# Mutating a helical minibinder against a cysteine-rich CPCC domain-containing protein

Target sequence: MKHTCPCCGYKTLDEKPPGTYEICGICFWEDDEVQYRNPDYEGGANAVSLRQARGNFMKMGACDKDSLPFARKPNNEDRRDLKWKVLQERHPVDKQTRKE

Starting binder, 94 residues: NNSEEAKRKFKVRVKIDIVKGALNNIKTYLKGLRKTDSEEEKKWYKRAIGYLIKKAFFLIEELEEEAGEEDKEEIEELLKILKELEEEYLKAIN

Predicted complex (target, then binder):
């Protein structure tokens, strides 16, 4: 069973975050517990913070610029977490006042 | 002072853990590289392992400058393991 990457929301990790140090095959985010628990922490296993990495993925498809050579585009076999907050925030919202 | 020493020790411990994670990833990716028949996967593994080896060496260099005596032996052991994995990697890509 694959687990959700904290950065891109795709189910790419063999072990459940946080703190596995496993690297996501889509966005190249490394699962650092410090950065998971503190999304603004820069300079852990990843140079950028988790919050920055989430934004970077939406813009360029990788957790940061240096990870671009290692990232890959999601395909039809990749599964994204249905409750992924970042994905819902990227789509036009209906009249709901709350985010998922 | 004691506050700055505590910050240094914390940063050193974090880097040690990051190196350990990188070494584990290198081991896992070497196994994947040897098992896969996919040229695309082989290319990814070779690039990812190379990146992780470079990152681990860089972090160990920083650790050698920053760590106190209490962590010296652990860092030396990590460097030994990294060199062994690098040798294994170089054989695997030739």
């Amino acid at each position: 069973m694959k687990h959700t990457c904290p950065c891109c929301g795709y189910k790419t990790l063999d072990e459940k975050p946080p703190g596995t140090y496993e690297i996501c095959g889509i966005c190249f985010w490394e699962d650092d517990e410090v950065q998971y628990r503190n999304p603004d922490y820069e300079g852990g296993a990843n140079a950028v913070s988790l919050r920055q990495a989430r934004g970077n993925f939406m813009k360029m498809g990788a957790c940061d610029k240096d990870s671009l050579p290692f990232a890959r585009k999601p395909n039809n076999e990749d599964r994204r977490d249905l409750k992924w907050k970042v994905l819902q925030e990227r789509h036009p919202v209906d009249k709901q006042t709350r985010k998922e | 002072n004691n506050s700055e020493e505590a910050k240094r020790k914390f940063k050193v411990r974090v880097k040690i853990d990051i190196v350990k994670g990188a070494l584990n990833n290198i081991k896992t990716y070497l196994k994947g590289l040897r098992k896969t028949d996919s040229e695309e996967e082989k290319k990814w593994y070779k690039r990812a392992i190379g990146y992780l080896i470079k990152k681990a060496f860089f972090l160990i260099e920083e650790l050698e400058e920053e760590a106190g005596e209490e962590d010296k032996e652990e860092i030396e052991e990590l460097l030994k393991i990294l060199k062994e994995l690098e040798e294994e990697y170089l054989k695997a890509i030739n």

The site on this CPCC domain-containing protein was largely hydrophobic. Binder helix 1 lay against the target's strand residues Tyr21 and Ile23 and its loop residues Gly44 and Ala45. Helix 2 covered target Ile23, Phe28 and Phe70, and its Lys55 formed a salt bridge with target Glu30.

All structures and outcomes here were computed from predicted complexes and their interfaces, not measured. Each mutant was made from, and compared with, the best binder so far, called the working design. Residues belong to the binder unless marked as the target's.

## Ile18His, Tyr29Ala

Given isoleucine 18 to histidine and tyrosine 29 to alanine, the model expected greatly diminished binding. On helix 1, Ile18 had rested against target Tyr21, Gly44 and Ala45, while Tyr29 only grazed target Ile23. The mutant could not be placed reliably, perhaps because a polar ring suited that nonpolar patch poorly.

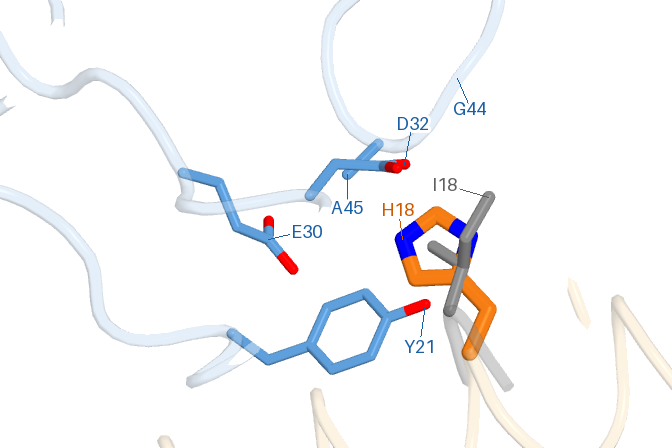
Isoleucine 18 to histidine, with the old side chain gray, the new one orange, and target residues including Tyr21, Gly44 and Ala45 blue. Here and below, any dashes link polar atoms that lie close in one sampled model; the text counts only contacts that most of the models share.

## Ile18Glu, Asn25Arg

Isoleucine 18 to glutamate with asparagine 25 to arginine was predicted to reduce affinity sharply. Asn25 had hydrogen-bonded to the backbone of target Tyr21 and touched target Ile23. No convincing complex emerged, and burying a charge in place of Ile18 was one plausible cause.

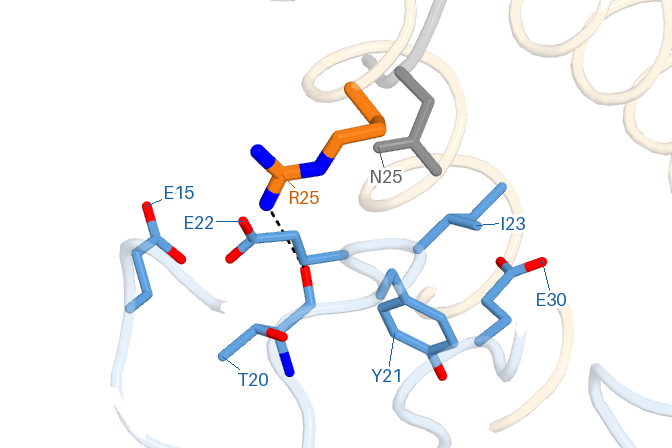
Asparagine 25 to arginine beside target Thr20, Tyr21 and Ile23.

## Ile18Val, Arg47Met, Tyr51Phe

The binder bearing isoleucine 18 to valine, arginine 47 to methionine and tyrosine 51 to phenylalanine was predicted to stick better, and became the working design. Val18 kept target Gly44 and Ala45 but lost target Tyr21. On helix 2, Met47 stayed against target Phe70 while giving up arginine's contacts with target Pro69, and Phe51 reached target Ile23 as well as Phe28 and Phe70.

Elsewhere, Phe10 gained target Tyr41, and Asn25 left target Ile23. A greasier helix 2 may have suited the aromatic patch, though no single mutation could be credited.

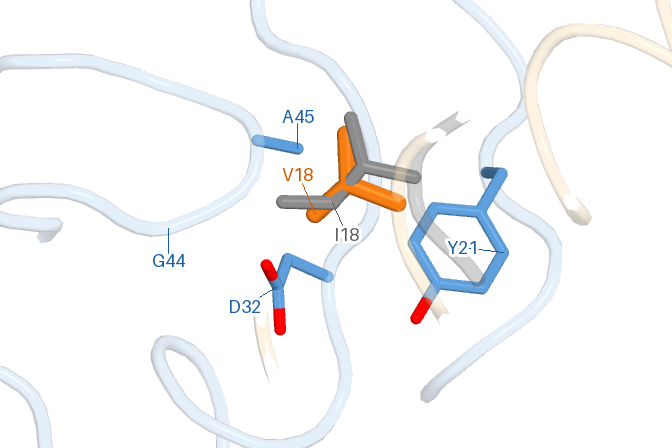
Isoleucine 18 to valine near target Tyr21, Gly44 and Ala45.

## Asn25Glu, Met47Leu, Leu52Gly

The model suggested that asparagine 25 to glutamate, methionine 47 to leucine and leucine 52 to glycine severely hindered recognition, leaving no dependable pose. Glycine removed the side chain that had met target Ile23, and may also have destabilized helix 2.

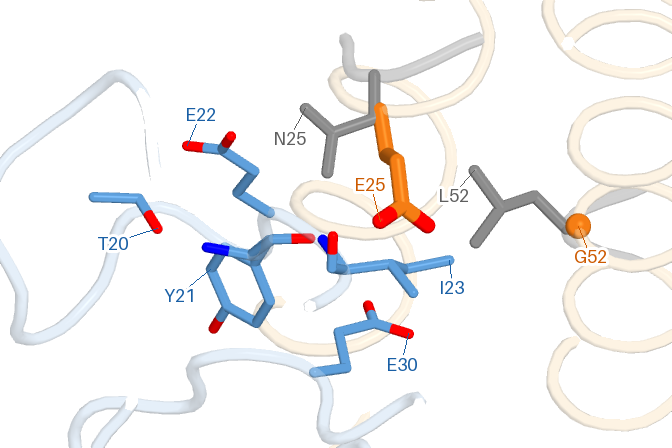
Asparagine 25 to glutamate and leucine 52 to glycine, overlaid on the earlier pose near target Tyr21 and Ile23.

## Asp17Phe, Asn25Val, Phe51Val

After aspartate 17 to phenylalanine, asparagine 25 to valine and phenylalanine 51 to valine, predicted binding was far looser, with the binder's position uncertain. Valine could not supply Asn25's side-chain hydrogen bond, and was probably too short to span target Ile23, Phe28 and Phe70 as Phe51 had.

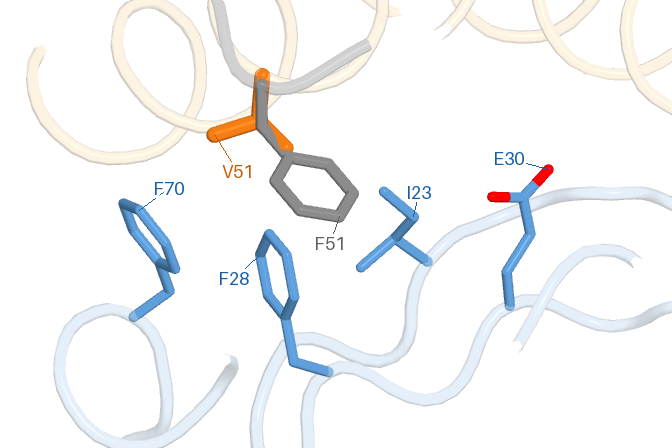
Phenylalanine 51 to valine facing target Ile23, Phe28 and Phe70.

## Asp17Val, Phe51Trp

The computed result for aspartate 17 to valine with phenylalanine 51 to tryptophan was weaker binding. Val17 made fuller contact with target Tyr21, but Trp51 lost target Ile23 while keeping target Phe28 and Phe70. The larger ring may have fitted the patch less well.

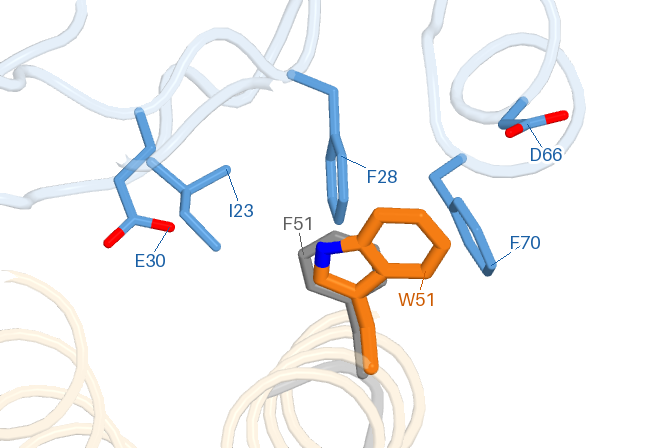
Phenylalanine 51 to tryptophan among target Ile23, Phe28 and Phe70.

## Lys11Met, Trp44Thr, Phe51Gln

Given lysine 11 to methionine, tryptophan 44 to threonine and phenylalanine 51 to glutamine, the model expected much poorer binding and found no trustworthy arrangement. Lys11 had only brushed target Tyr41, whereas Trp44 had covered target Ile23 and Gly25. Removing two aromatic rings probably stripped away much of helix 2's contact surface.

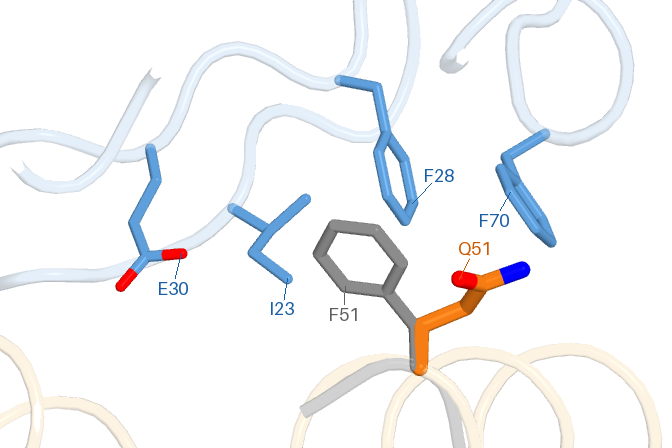
Phenylalanine 51 to glutamine, overlaid on the earlier pose near target Ile23, Phe28 and Phe70.

## Arg13Gln, Phe51Tyr

Arginine 13 to glutamine with phenylalanine 51 to tyrosine was predicted to enhance affinity, and both were carried forward. Position 13 made no lasting target contact before or after. The restored Tyr51 lay against target Ile23 and Phe28, without the contact with target Phe70. These contacts did not explain the gain.

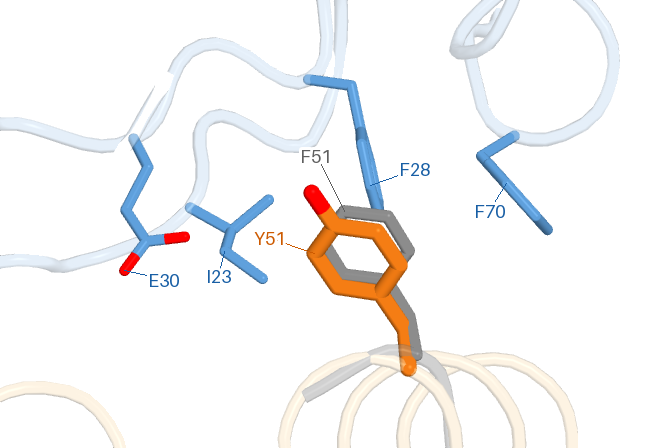
Phenylalanine 51 to tyrosine beside target Ile23, Phe28 and Phe70.

## Val18Ile, Leu78Phe

With valine 18 to isoleucine and leucine 78 to phenylalanine, the modelled binder stuck better and became the working design. Val18 had most recently touched target Tyr21 and Ala45, whereas Ile18 sat against target Gly44 and Ala45. Its extra carbon may have improved the fit to that loop. Position 78, on helix 3, had no stable target contact, but an indirect contribution remained possible.

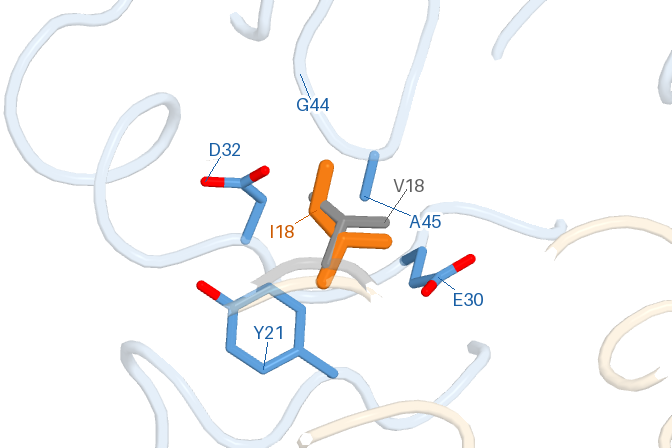
Valine 18 to isoleucine near target Tyr21, Gly44 and Ala45.

## Lys11Glu, Lys31Glu

The model suggested that lysine 11 to glutamate and lysine 31 to glutamate had little effect on recognition, and neither was kept. Neither lysine had consistently engaged the target, and Glu11 merely skimmed target Tyr41, which probably explained the tolerance for reversed charges.

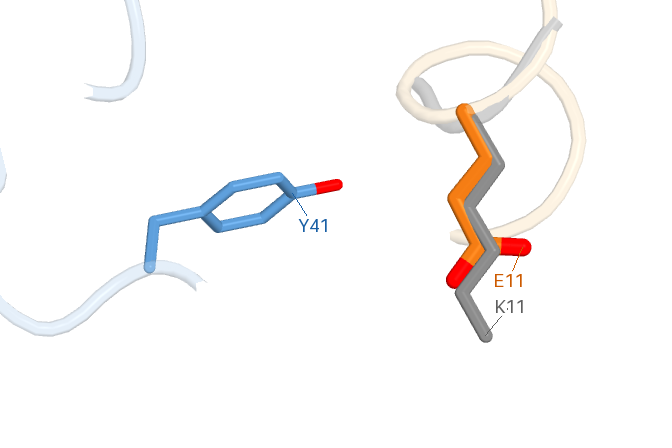
Lysine 11 to glutamate near target Tyr41.

## Asp17Met, Ile18Thr

After aspartate 17 to methionine and isoleucine 18 to threonine, the binder was expected to bind more loosely. Met17, like aspartate, hardly reached target Tyr21, while the smaller, polar Thr18 kept target Ala45 but lost target Gly44.

The binder shifted, breaking hydrogen bonds from Asn25 and Tyr29 to the target backbone at Thr20 and Ile23. New contacts, including a hydrogen bond from Asn25 to target Glu30, apparently did not compensate.

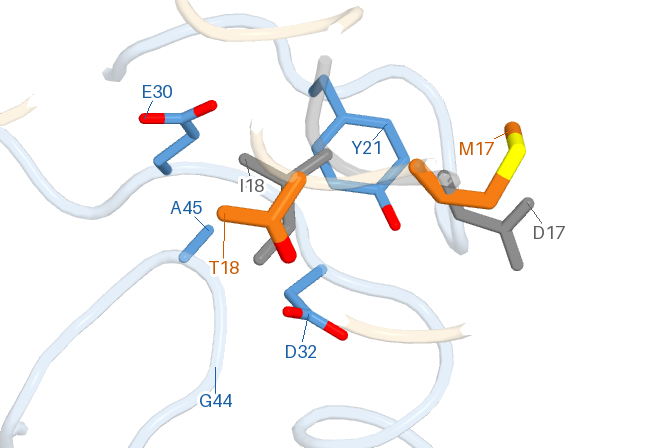
Isoleucine 18 to threonine and aspartate 17 to methionine near target Tyr21, Gly44 and Ala45.

## Gly21Tyr, Asn25Asp, Leu52Met

For glycine 21 to tyrosine, asparagine 25 to aspartate and leucine 52 to methionine, computed binding was far weaker, with no credible pose. Binder Gly21 had just touched target Tyr21, possibly leaving no room for a ring. Aspartate lacked the amide donor Asn25 could offer the target backbone, and methionine replaced a branched partner of target Ile23.

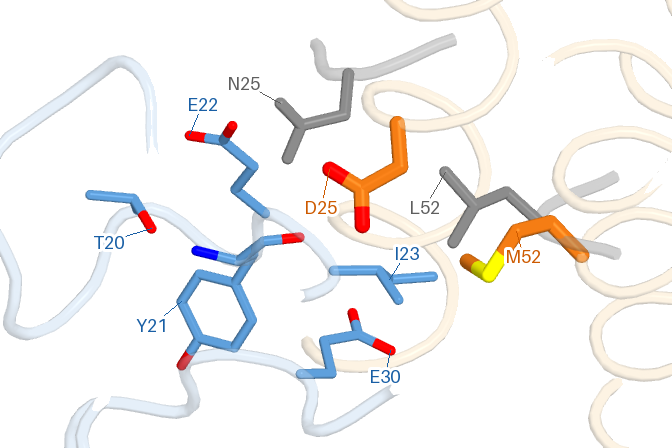
Asparagine 25 to aspartate and leucine 52 to methionine near target Thr20, Tyr21 and Ile23.

## Asn25Arg, Ser38Asp

Given asparagine 25 to arginine and serine 38 to aspartate, the model expected essentially unaltered binding, so the working design stood. Arg25 kept the backbone hydrogen bond to target Thr20 and traded the one to target Tyr21 for a salt bridge with target Glu15 and packing against target Tyr21 and Glu22. Loop position 38 made no regular contact.

This tolerance pointed to glutamate 18 as the likelier problem in the earlier Arg25 mutant, although the backgrounds differed.

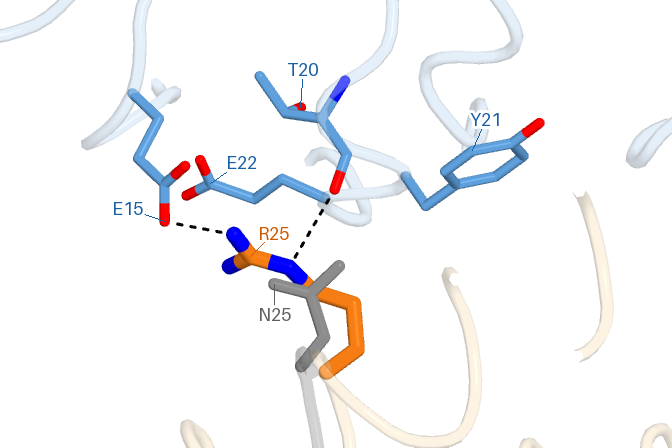
Asparagine 25 to arginine with target Glu15, Thr20, Tyr21 and Glu22.

## Asp17Trp, Tyr29Trp

Aspartate 17 to tryptophan with tyrosine 29 to tryptophan was predicted to reduce affinity. Trp17 leaned on target Tyr21, and Trp29 on target Ile23 and Phe28, but Tyr29's hydrogen bond to the target backbone disappeared. The binder moved, and Phe10, Ile18 and Asn25 each lost a contact. Added packing, including some along helix 2, seemed a poor exchange.

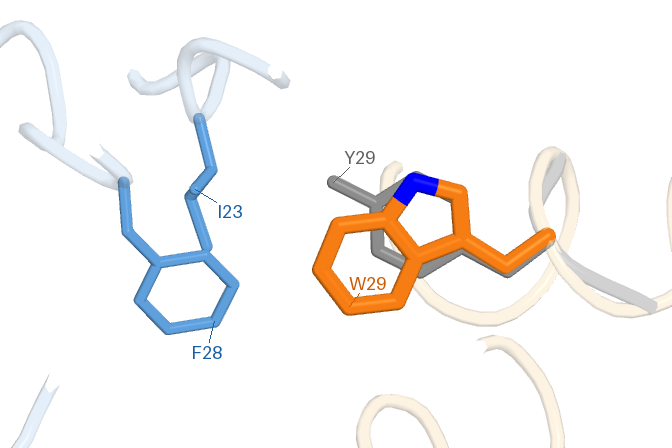
Tyrosine 29 to tryptophan near target Ile23 and Phe28, with the old binder overlaid on the new pose.

## Val14Leu, Tyr51Val, Leu52Trp

The binder bearing valine 14 to leucine, tyrosine 51 to valine and leucine 52 to tryptophan stuck far worse in the prediction, and its placement was unreliable. Val14 had lightly touched target Val34, Tyr41 and Gly44. Tyr51 and Leu52 had shared target Ile23, so shrinking one while enlarging the other plausibly spoiled that fit.

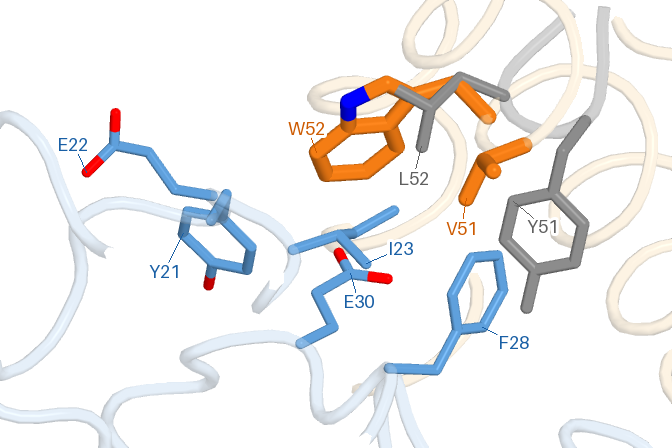
Tyrosine 51 to valine and leucine 52 to tryptophan around target Ile23 and Phe28.

## Lys11Ile, Leu52Ile

The model suggested that lysine 11 to isoleucine and leucine 52 to isoleucine hindered recognition. Position 11 stayed unengaged, and Ile52 still met target Ile23. However, Trp44 moved from target Ile23 to target Phe28 and Phe70, and Asn25 and Tyr29 each lost a hydrogen bond to the target backbone. Different branching at 52 may have disturbed the surrounding contacts.

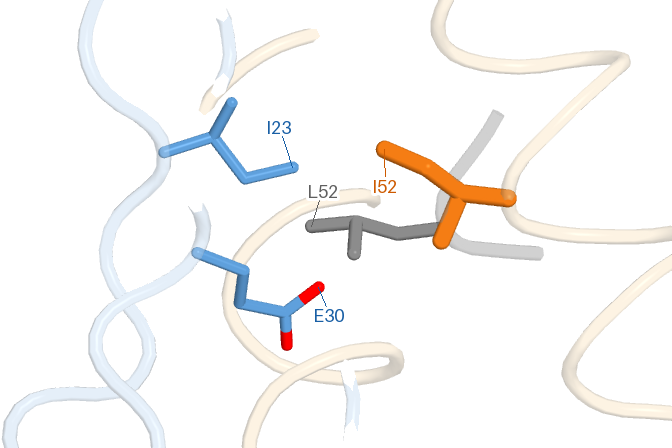
Leucine 52 to isoleucine beside target Ile23 and Glu30.

## Tyr29Arg, Tyr51Lys

After tyrosine 29 to arginine and tyrosine 51 to lysine, predicted binding was much looser, and no clear pose remained. Tyr29 had bonded to the backbone of target Ile23, and Tyr51 had covered target Ile23 and Phe28. Flexible, charged side chains were probably poor substitutes on that hydrophobic surface.

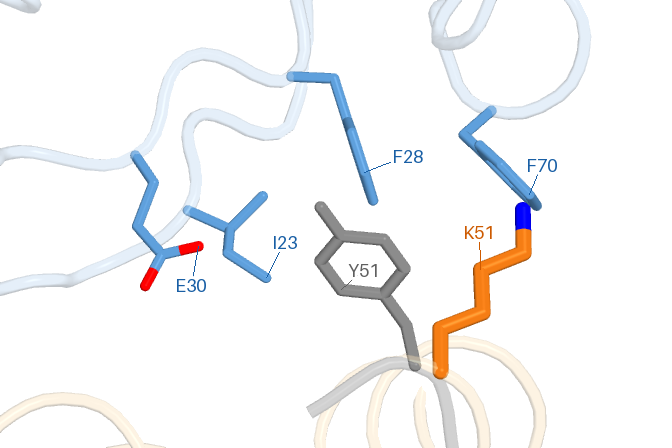
Tyrosine 51 to lysine, overlaid on the earlier pose near target Ile23 and Phe28.

## Lys11Glu, Gln13Glu

For lysine 11 to glutamate with glutamine 13 to glutamate, computed binding was about the same, and neither mutation was kept. Neither position held a persistent target contact before or after, consistent with the added negative charge mattering little.

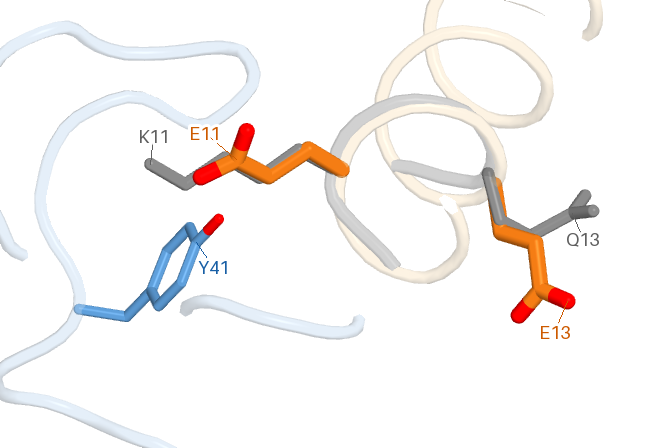
Lysine 11 to glutamate and glutamine 13 to glutamate, shown with target Tyr41.

## The final design and what the target favored

The best design came from the mutant pairing valine 18 to isoleucine with leucine 78 to phenylalanine. It had a confidently modelled interface and far better predicted binding than the start. Because positions 18 and 51 had reverted, its net mutations were arginine 13 to glutamine, arginine 47 to methionine and leucine 78 to phenylalanine. Of these residues, only Met47 steadily touched the target.

Final sequence: NNSEEAKRKFKVQVKIDIVKGALNNIKTYLKGLRKTDSEEEKKWYKMAIGYLIKKAFFLIEELEEEAGEEDKEEIEEFLKILKELEEEYLKAIN

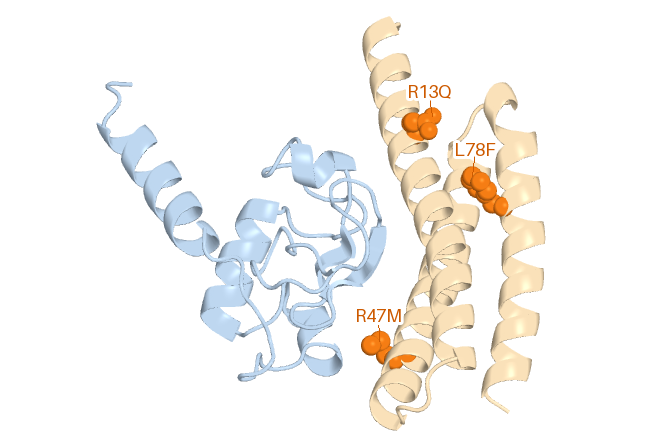
The final complex, with the target pale blue, the binder pale orange, and side chains that differ from the start as orange spheres.

On helix 2, the predictions favored closely fitted hydrophobic cover: Trp44, Tyr51 and Leu52 around target Ile23, and Met47 against target Phe28 and Phe70. Position 51 did best with tyrosine or phenylalanine. Lys55, never varied, paired with target Glu30 and bonded to the backbone of target Ala45.

On helix 1, they favored a branched, nonpolar residue at 18, preferably isoleucine, against target Gly44 and Ala45, while the unvaried Phe10 covered target Val34 and Tyr41. Asn25 and Tyr29 supplied hydrogen bonds to the target backbone, with arginine tolerated at 25. Positions 11, 13, 31 and 38 accepted acidic residues.

Since mutations always came in groups, single-position lessons remained inferences. With that limit, the predictions argued against polar or charged residues at 18, nonaromatic or oversized ones at 51, replacing Leu52 or Tyr29, and adding hydrophobic bulk at the expense of hydrogen bonds to the target backbone.